User: The target is MraZ, a transcriptional regulator from Nitrospiraceae, or possibly one domain of it: MFAGQYYCKIDEKGRFVVPSPIREEIETRGNNLMFLKGQDMPVSAYTNPEWVNILEKAKQSLDEDQRRLFMYHMVSEASGSEMDKAGRILIPGRLRKLIPVDEDQEVVVVGMFHRLEVWNPSEWRRFVHKNEETFEHNMGKIQSLL

The starting minibinder is: DDELIELLEQYLPMLRSQYASVKRKFEEFEEEAGGDGGVDAKEARKKFKKQFKQNEESIERLEKLIAEAKEEAANN

Co-folded model of the target and the binder:
């Protein structure tokens, strides 16, 4: 399960060094991430077994029209990238337009249980700020789980 | 369903290519380490074997999903 927020430098080729807390999880699950575009989020990434879980659930849970939408809008642009010996992963070039690839840019890698999310830092901060009021509104219910 | 089968079959070669890549890296590691190596080499072999097993399992699950989708299409 992925968790945490990590600020990572992204190099001119679009690679980032995977933070050590999540590196072992990727290594033991096939050493690969399948990247795809989220609905309103820049980029999601899944290990191979999680990707296959999604495909299995789509077959089982979605009707034919829903599966077609899933295929056209999410799966058709999915792309895999293997972690190298230096612990770096390339964000596919097609998806990098949502995340700056300038030498001085950072990305935020966010663990979301079954997936990773890769954000532009400014967009991540805006997202968190926008949702703060909703979180405070539901604080009691959330704390009862802790 | 024919579109789902085609999509699933598109990913199978990619998973097989990733498996072949991990296998090649392991063979290179074994050549450099020889048959010996210390505790660090044993730990590395353990990690490679987990990668092999996970890749093999992912391929097998995808193959099963494709076969099931084809069988359902043939029966309808």
């Amino acid at each position: 399960m992925f968790a945490g927020q990590y600020y990572c430098k992204i190099d001119e080729k679009g690679r980032f060094v995977v933070p050590s807390p999540i590196r072992e999880e990727i290594e033991t699950r096939g050493n690969n991430l399948m990247f795809l575009k989220g609905q309103d989020m820049p980029v999601s990434a899944y290990t191979n077994p999680e990707w296959v879980n999604i495909l299995e659930k789509a077959k089982q849970s979605l009707d034919e029209d829903q599966r077609r939408l899933f295929m056209y809008h999410m799966v058709s642009e999915a792309s895999g990238s293997e972690m190298d010996k230096a612990g770096r992963i390339l964000i596919p070039g097609r998806l990098r337009k949502l995340i700056p690839v300038d030498e001085d840019q950072e990305v935020v890698v966010v663990g979301m249980f079954h997936r990773l999310e890769v954000w532009n830092p400014s967009e991540w901060r805006r997202f968190v700020h926008k949702n703060e009021e909703t979180f405070e509104h539901n604080m009691g219910k959330i704390q009862s789980l802790l | 369903d024919d579109e789902l089968i085609e999509l699933l079959e598109q990913y199978l070669p990619m998973l097989r290519s990733q498996y072949a890549s991990v296998k090649r890296k392991f063979e290179e590691f074994e050549e450099e380490a020889g048959g010996d190596g210390g505790v660090d080499a044993k730990e590395a072999r353990k990690k490679f074997k987990k990668q092999f097993k996970q890749n093999e399992e992912s391929i097998e699950r995808l193959e099963k999903l494709i076969a099931e989708a084809k069988e359902e299409a043939a029966n309808n």

Where do they meet?

Model: The binder lays two helices across a largely helical site. Target Trp51, Val52, Leu55, Met71 and Val75 offer hydrophobic surface, bordered by polar residues such as Asn48, Glu56, Lys59, Arg68 and Glu82. All structures and binding outcomes here come from computation, not measurement.

User: Would a design with Leu8Val and Gln18Leu be a stronger or a weaker candidate for binding?

Model: Weaker, the prediction suggests, so the starting design remains the incumbent, our best so far. Binder Leu8 rests on target Leu55, and Gln18 hydrogen-bonds to target Asn32 and Asn48. Valine has less reach and leucine cannot make those bonds, but with no reliable pose for the variant, neither can be singled out.

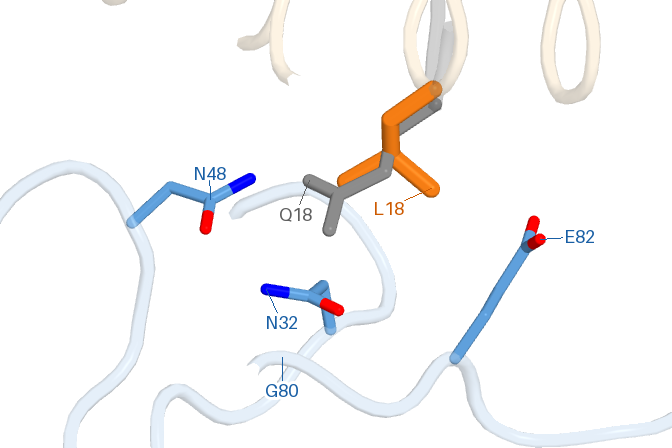
Gln18Leu, overlaid on the earlier design's pose, appears with the old side chain gray, the new one orange, and target Asn32, Asn48, Gly80 and Glu82 blue. Only one of the repeated predictions is pictured each time, with dashes for its possible hydrogen bonds; the description keeps to bonds found in a majority of the models.

User: Consider Lys25Arg. Does it raise, lower, or preserve binding?

Model: It is predicted to raise it, making this the incumbent. Arginine keeps lysine's salt bridge to target Glu82 and adds a hydrogen bond to the backbone of Met83. Its broad guanidinium group plausibly serves both partners at once. Elsewhere, binder Asn55 gains a bond to the backbone of target Gly30, while Leu4 leaves target Lys59.

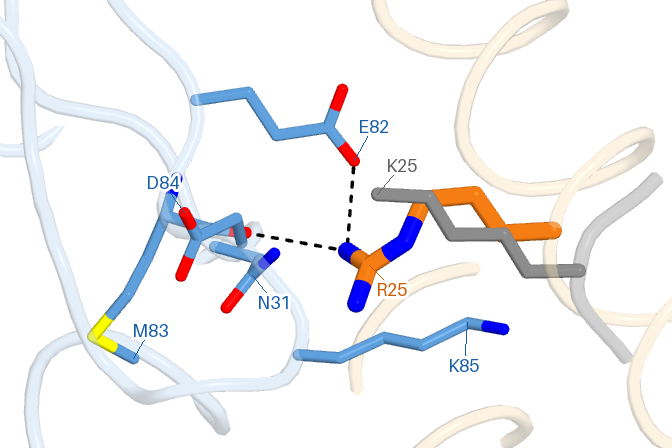
Lys25Arg is shown with target Glu82, Met83 and their neighbors.

User: How would binding shift if the binder took on Leu65His?

Model: It would likely weaken sharply, and the incumbent stays. Leu65, on the second helix, nestles against target Leu55, Glu56 and Lys59. The histidine design has no trustworthy pose; I infer that a polar ring suits this niche poorly.

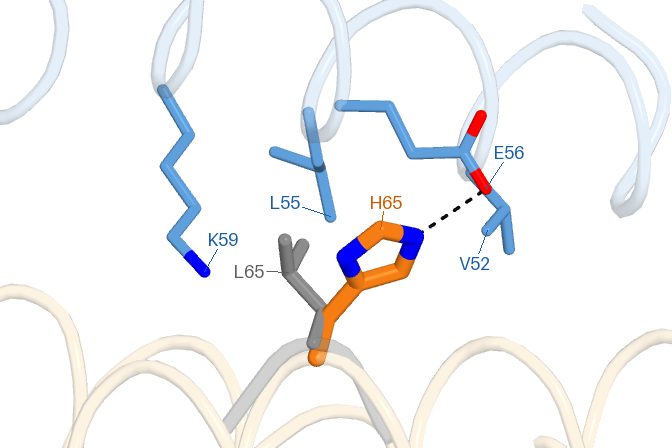
Leu65His is shown beside target Val52, Leu55, Glu56 and Lys59.

User: Would Glu3Lys with Glu72Gln make a stronger or a weaker candidate?

Model: Weaker, as modelled, so neither is kept. Binder Glu3 forms a salt bridge with target Arg68 and a hydrogen bond with Tyr72, whereas lysine only leans on Tyr72. At binder position 72, glutamine reduces a salt bridge with target Lys59 to a hydrogen bond. Both remove an acid facing a base, and either could explain the loss.

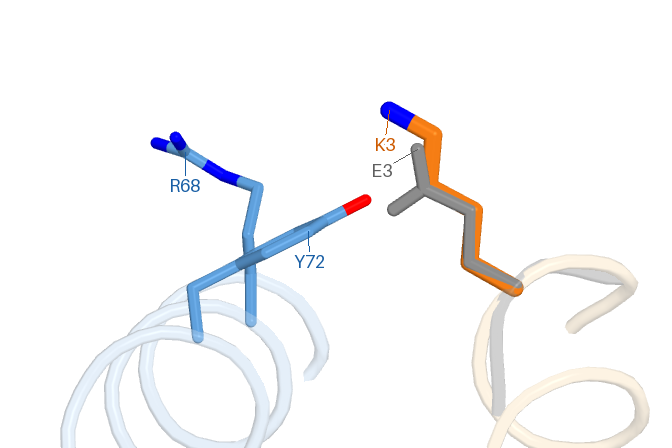
Glu3Lys is shown with target Arg68 and Tyr72.

User: Do Gln18Leu and Glu68Ala together raise, lower, or preserve binding?

Model: They lower it in the prediction and are dropped. Leu18 touches target Asn32, Gly80 and Ser81 but gives up the hydrogen bond to Asn48. Binder Glu68 only grazes target Lys59, and alanine makes no lasting contact. Both designs containing Leu18 fare worse, hinting that the amide matters, though neither isolates it.

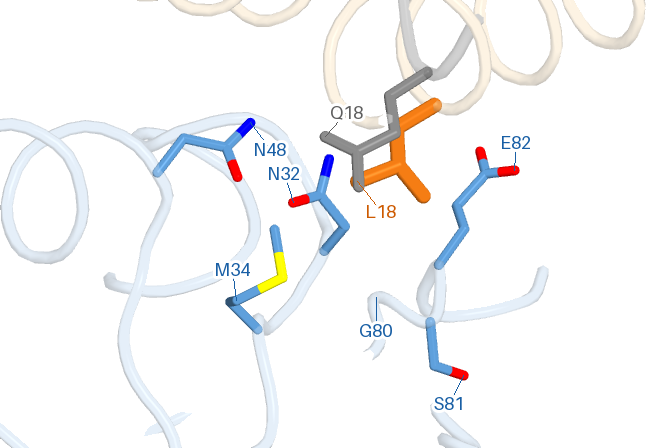
Gln18Leu is shown among target Asn32, Asn48, Gly80 and Ser81.

User: How would binding shift with Leu4Phe and Ser58His?

Model: It would probably not shift, and the incumbent stands. Binder residue 4 trades target Met71 for Leu55, Ala58, Lys59 and Arg67, while His58 settles against target Pro49. However, the binder moves, and its Tyr11 leaves target Met34 and Val75 for Asn48 and Leu55. Gains and losses may cancel.

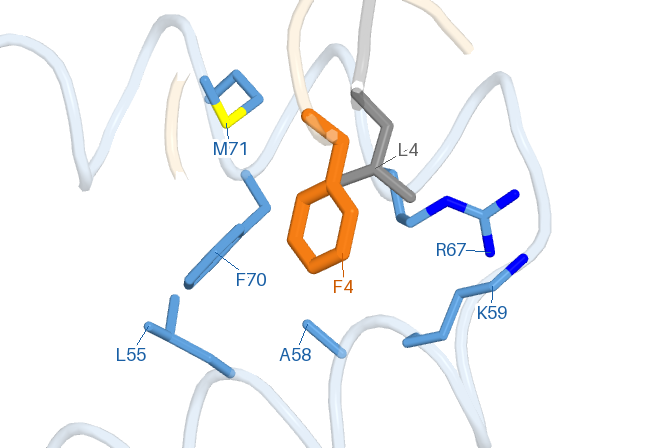
Leu4Phe is shown with target Leu55, Ala58, Lys59, Arg67, Phe70 and Met71.

User: Is the Leu7Met design a stronger or a weaker candidate?

Model: Neither; it is predicted to be equivalent and is not adopted. Binder Leu7 lies against target Met71, and the longer methionine also reaches Phe70 and Val75. Meanwhile, binder Leu4 swaps target Met71 for Lys59. Either hydrophobic side chain appears adequate at position 7.

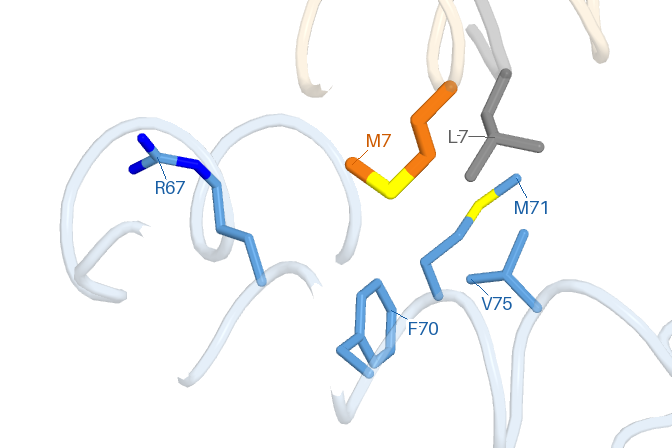
Leu7Met is shown near target Phe70, Met71 and Val75.

User: Consider Leu65Arg. What does it do to binding?

Model: It lowers predicted binding greatly, so leucine stays. No dependable pose emerges to replace the contacts with target Leu55, Glu56 and Lys59. Arginine could in principle pair with Glu56, but it also brings positive charge near Lys59. As with histidine, losing a snug hydrophobic fit is a likely cause.

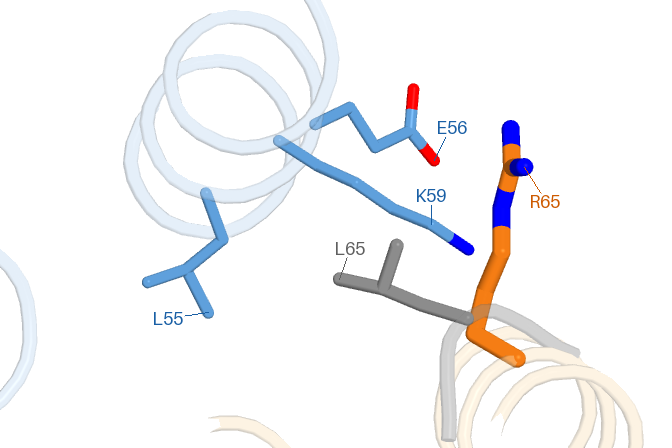
Leu65Arg is shown beside target Leu55, Glu56 and Lys59.

User: How would binding shift if the binder took on Lys50Pro?

Model: It would likely weaken, and the mutation is discarded. Binder Lys50 lies along target Thr28, which proline only brushes, and binder Lys47 loses its salt bridge to target Glu27. Proline lacks the backbone NH that a helix uses, so it may distort this part of the second helix.

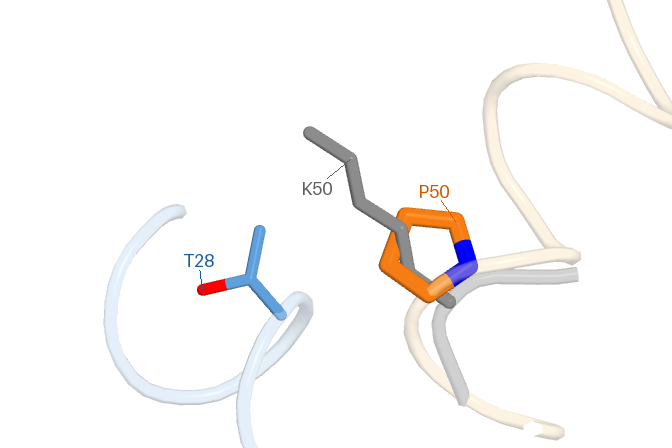
Lys50Pro is shown with target Thr28.

User: Would Ala73Leu give a stronger or a weaker candidate?

Model: Neither, according to the prediction, so alanine is retained. This position, near the end of the second helix, has no persistent contact with the target in either form, and the extra bulk presumably has nothing to grip.

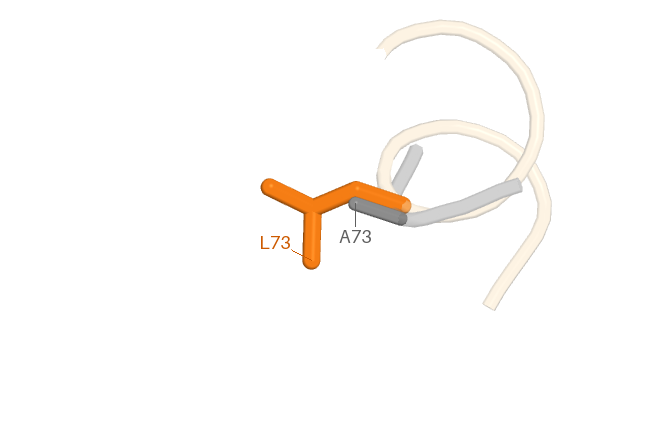
Ala73Leu is shown with no target residue close enough to draw.

User: Consider Leu15Glu with Ser58Leu. Is binding raised, lowered, or preserved?

Model: Lowered, by prediction, and the incumbent holds. Binder Leu15 sits against target Asn48, while Ser58 skims Asn48, Pro49 and Val52. The variant cannot be placed with confidence. Burying a charge or crowding that small space could each be responsible.

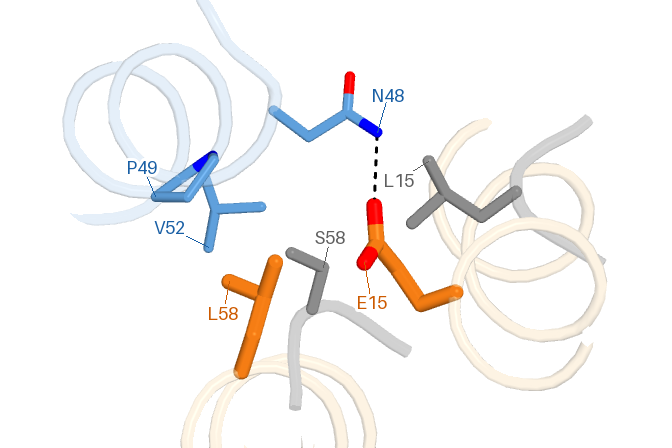
Ser58Leu and Leu15Glu are shown around target Asn48, Pro49 and Val52.

User: How would binding shift with Leu4Trp and Ser21Arg?

Model: It would probably strengthen, and this becomes the incumbent. Where binder Leu4 touches target Met71, tryptophan spreads across Leu55, Ala58, Lys59, Arg67, Phe70 and Met71. Its large ring can cover both nonpolar residues and the carbon stems of charged ones. Arg21 replaces serine's hydrogen bond to target Glu82 with a salt bridge. Both look useful, despite binder Tyr11 losing its bond to the backbone of target Val75, but their shares cannot be separated.

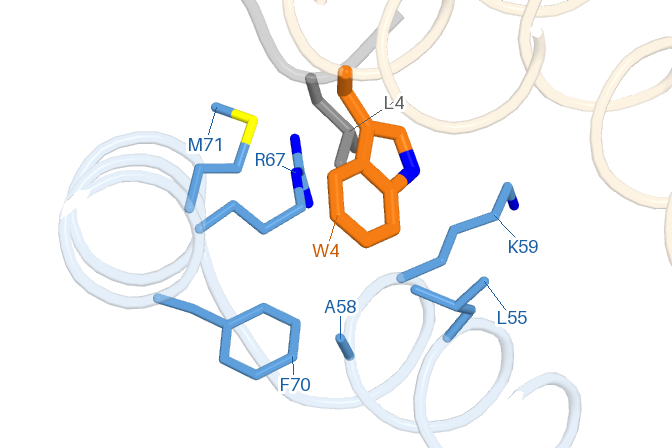
Leu4Trp is shown among target Leu55, Ala58, Lys59, Arg67, Phe70 and Met71.

User: Would Glu3Ala with Lys47Asn be a stronger or a weaker candidate?

Model: It seems equivalent in the model, so nothing is carried forward. Ala3 gives up the salt bridge to target Arg68 and just brushes Met71. Binder Lys47 only grazes target Glu24, and asparagine stays similarly peripheral near Glu24, Glu27 and Thr28. The Arg68 bridge looks dispensable in this setting.

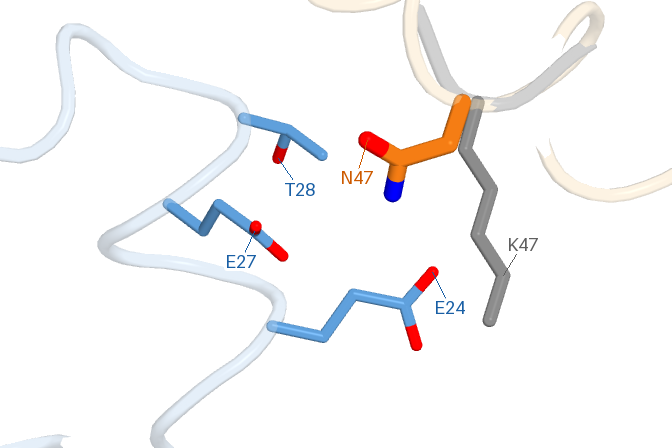
Lys47Asn is shown near target Glu24, Glu27 and Thr28.

User: Do Gln54Tyr and Leu65Lys raise, lower, or preserve binding?

Model: They are predicted to lower it severely, and both are rejected. Binder Gln54 has only glancing contact with target Thr28 and Arg29, whereas Leu65 holds its niche by target Leu55. No credible pose results. The histidine and arginine designs make Lys65 the likelier cause, though tyrosine may contribute.

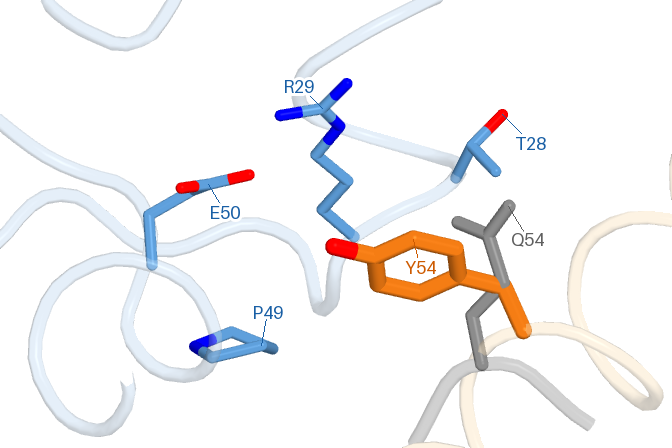
Gln54Tyr is shown with target Thr28, Arg29, Pro49 and Glu50.

User: How would binding shift if the binder took on Glu27Ala?

Model: It would likely weaken, so the binder keeps Glu27. Neither side chain has a stable contact with the target. Binder Trp4 does lose touch with target Lys59, but that is far along the first helix, and the contacts do not really explain the result.

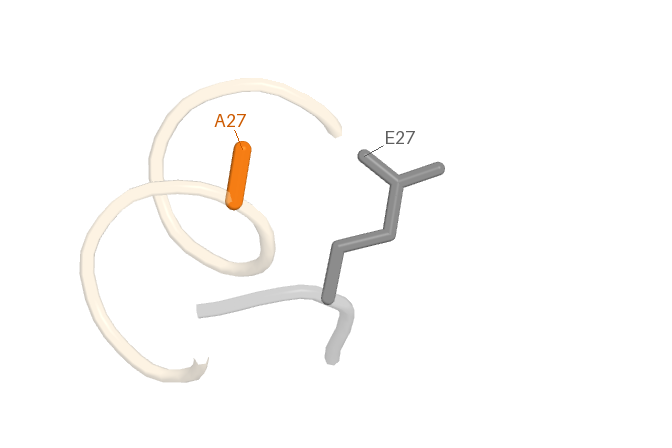
Binder Glu27Ala is shown with no target residue near enough to draw.

User: Would Met14Gln with Leu62Ile be a stronger or a weaker candidate?

Model: Stronger, the prediction indicates, giving a new incumbent. Binder Leu62 merely skims target Val52 and Leu55, while isoleucine sits firmly on Val52, perhaps because its branching fits better. Gln14 gives up methionine's contact with target Met34. Elsewhere, binder Lys47 gains a salt bridge to target Glu24, although some hydrophobic contacts along the first helix fade. The credit belongs to the pair.

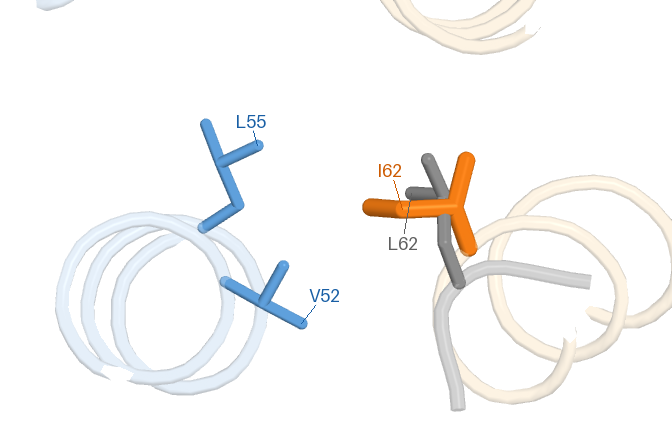
Leu62Ile is shown with target Val52 and Leu55.

User: Consider Lys50Gly with Asn55Thr. What happens to binding?

Model: Predicted binding falls, and the incumbent remains. Glycine keeps little of lysine's contact with target Thr28, and threonine loses asparagine's faint touch on target Gly30. Binder Lys47 also parts from target Glu24. Glycine, like proline, is poor in helices, which may link the two losses involving position 50, although threonine could matter too.

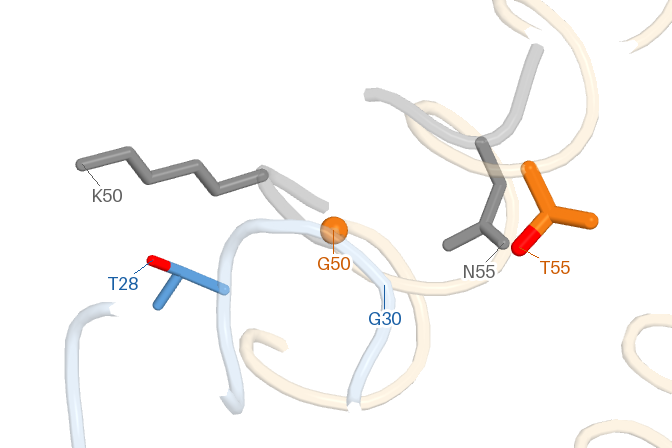
Lys50Gly and Asn55Thr are shown near target Thr28 and Gly30.

User: How would binding shift with Lys53Ala and Ala69Ser?

Model: It would probably strengthen, and this design takes over as the incumbent. Binder position 53 has no regular contact with the target before or after, and Ser69 adds only a light touch on target Lys59. Binder Gln54 gains target Pro49, while Lys47 loses its salt bridge to target Glu24. These small changes leave the improvement largely unexplained.

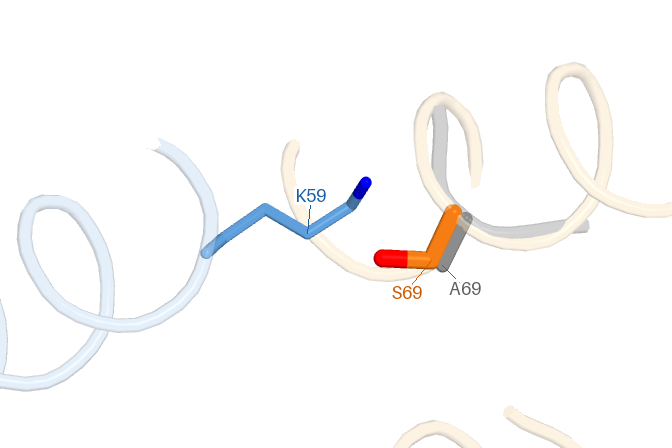
Ala69Ser is shown beside target Lys59.

User: Would Trp4Gln with Gln51Tyr be a stronger or a weaker candidate?

Model: Weaker, as computed, so both are set aside. Gln4 hydrogen-bonds to target Arg67 and touches Met71, but abandons Leu55, Ala58, Lys59 and Phe70. Binder residue 51 moves from target Glu27 and Thr28 to Gly30 and Asn31, and binder Glu28 loses a salt bridge to target Lys85. Losing tryptophan's broad coverage is a plausible cause, though it is not isolated.

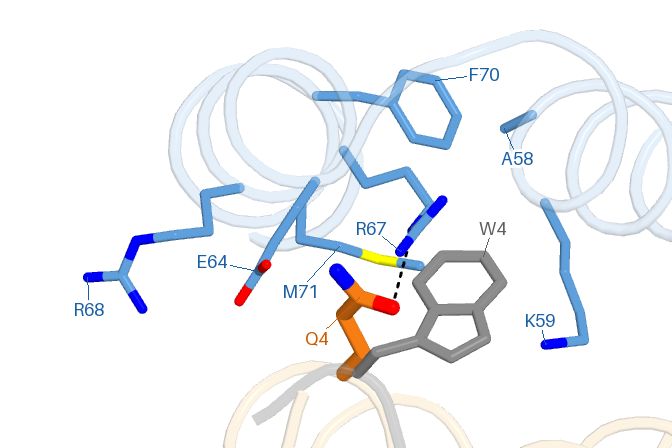
Trp4Gln is shown with target Ala58, Lys59, Arg67, Phe70 and Met71.

User: Which design comes out best overall?

Model: The one carrying Leu4Trp, Met14Gln, Ser21Arg, Lys25Arg, Lys53Ala, Leu62Ile and Ala69Ser. It has a confidently modelled interface and is predicted to bind far better than the start. Its sequence is: DDEWIELLEQYLPQLRSQYARVKRRFEEFEEEAGGDGGVDAKEARKKFKKQFAQNEESIERIEKLIAESKEEAANN

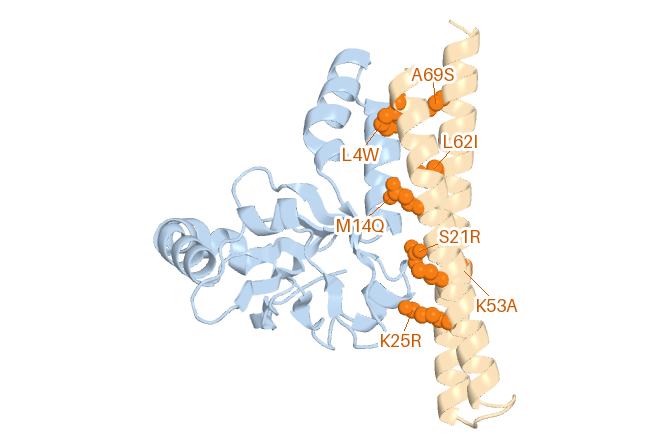
The whole final complex has the target in pale blue, the binder in pale orange, and side chains that differ from the start as orange spheres.

User: What does this target want from a binder?

Model: The predictions favor hydrophobic coverage of the target's helices. Binder Leu65, against target Leu55, Glu56 and Lys59, is the clearest requirement. Trp4 spans the patch from target Leu55 to Met71, although an aromatic there is no guarantee, as the phenylalanine design shows. Leucine or methionine at binder position 7 covers target Met71 and Val75, Tyr11 meets target Trp51 and Leu55, and Ile62 meets target Val52.

Around this, they favor matched polar partners: binder Gln18 for target Asn48, Arg61 for target Asn53 and Glu56, and the acids Glu28 and Glu72 for target Lys85 and Lys59. Near target Glu82 they favor arginine. Binder Arg25 helps on its own when introduced, but Arg21 holds that salt bridge in the final model. Many of these preferences rest on paired mutations or on contacts alone.

The predictions argue against polar or basic residues at binder position 65, helix breakers at 50 and, less certainly, leucine at 18. They also caution against treating a residue as free to change because it misses the target: binder position 73 tolerates leucine, but alanine at 27 lowers predicted binding.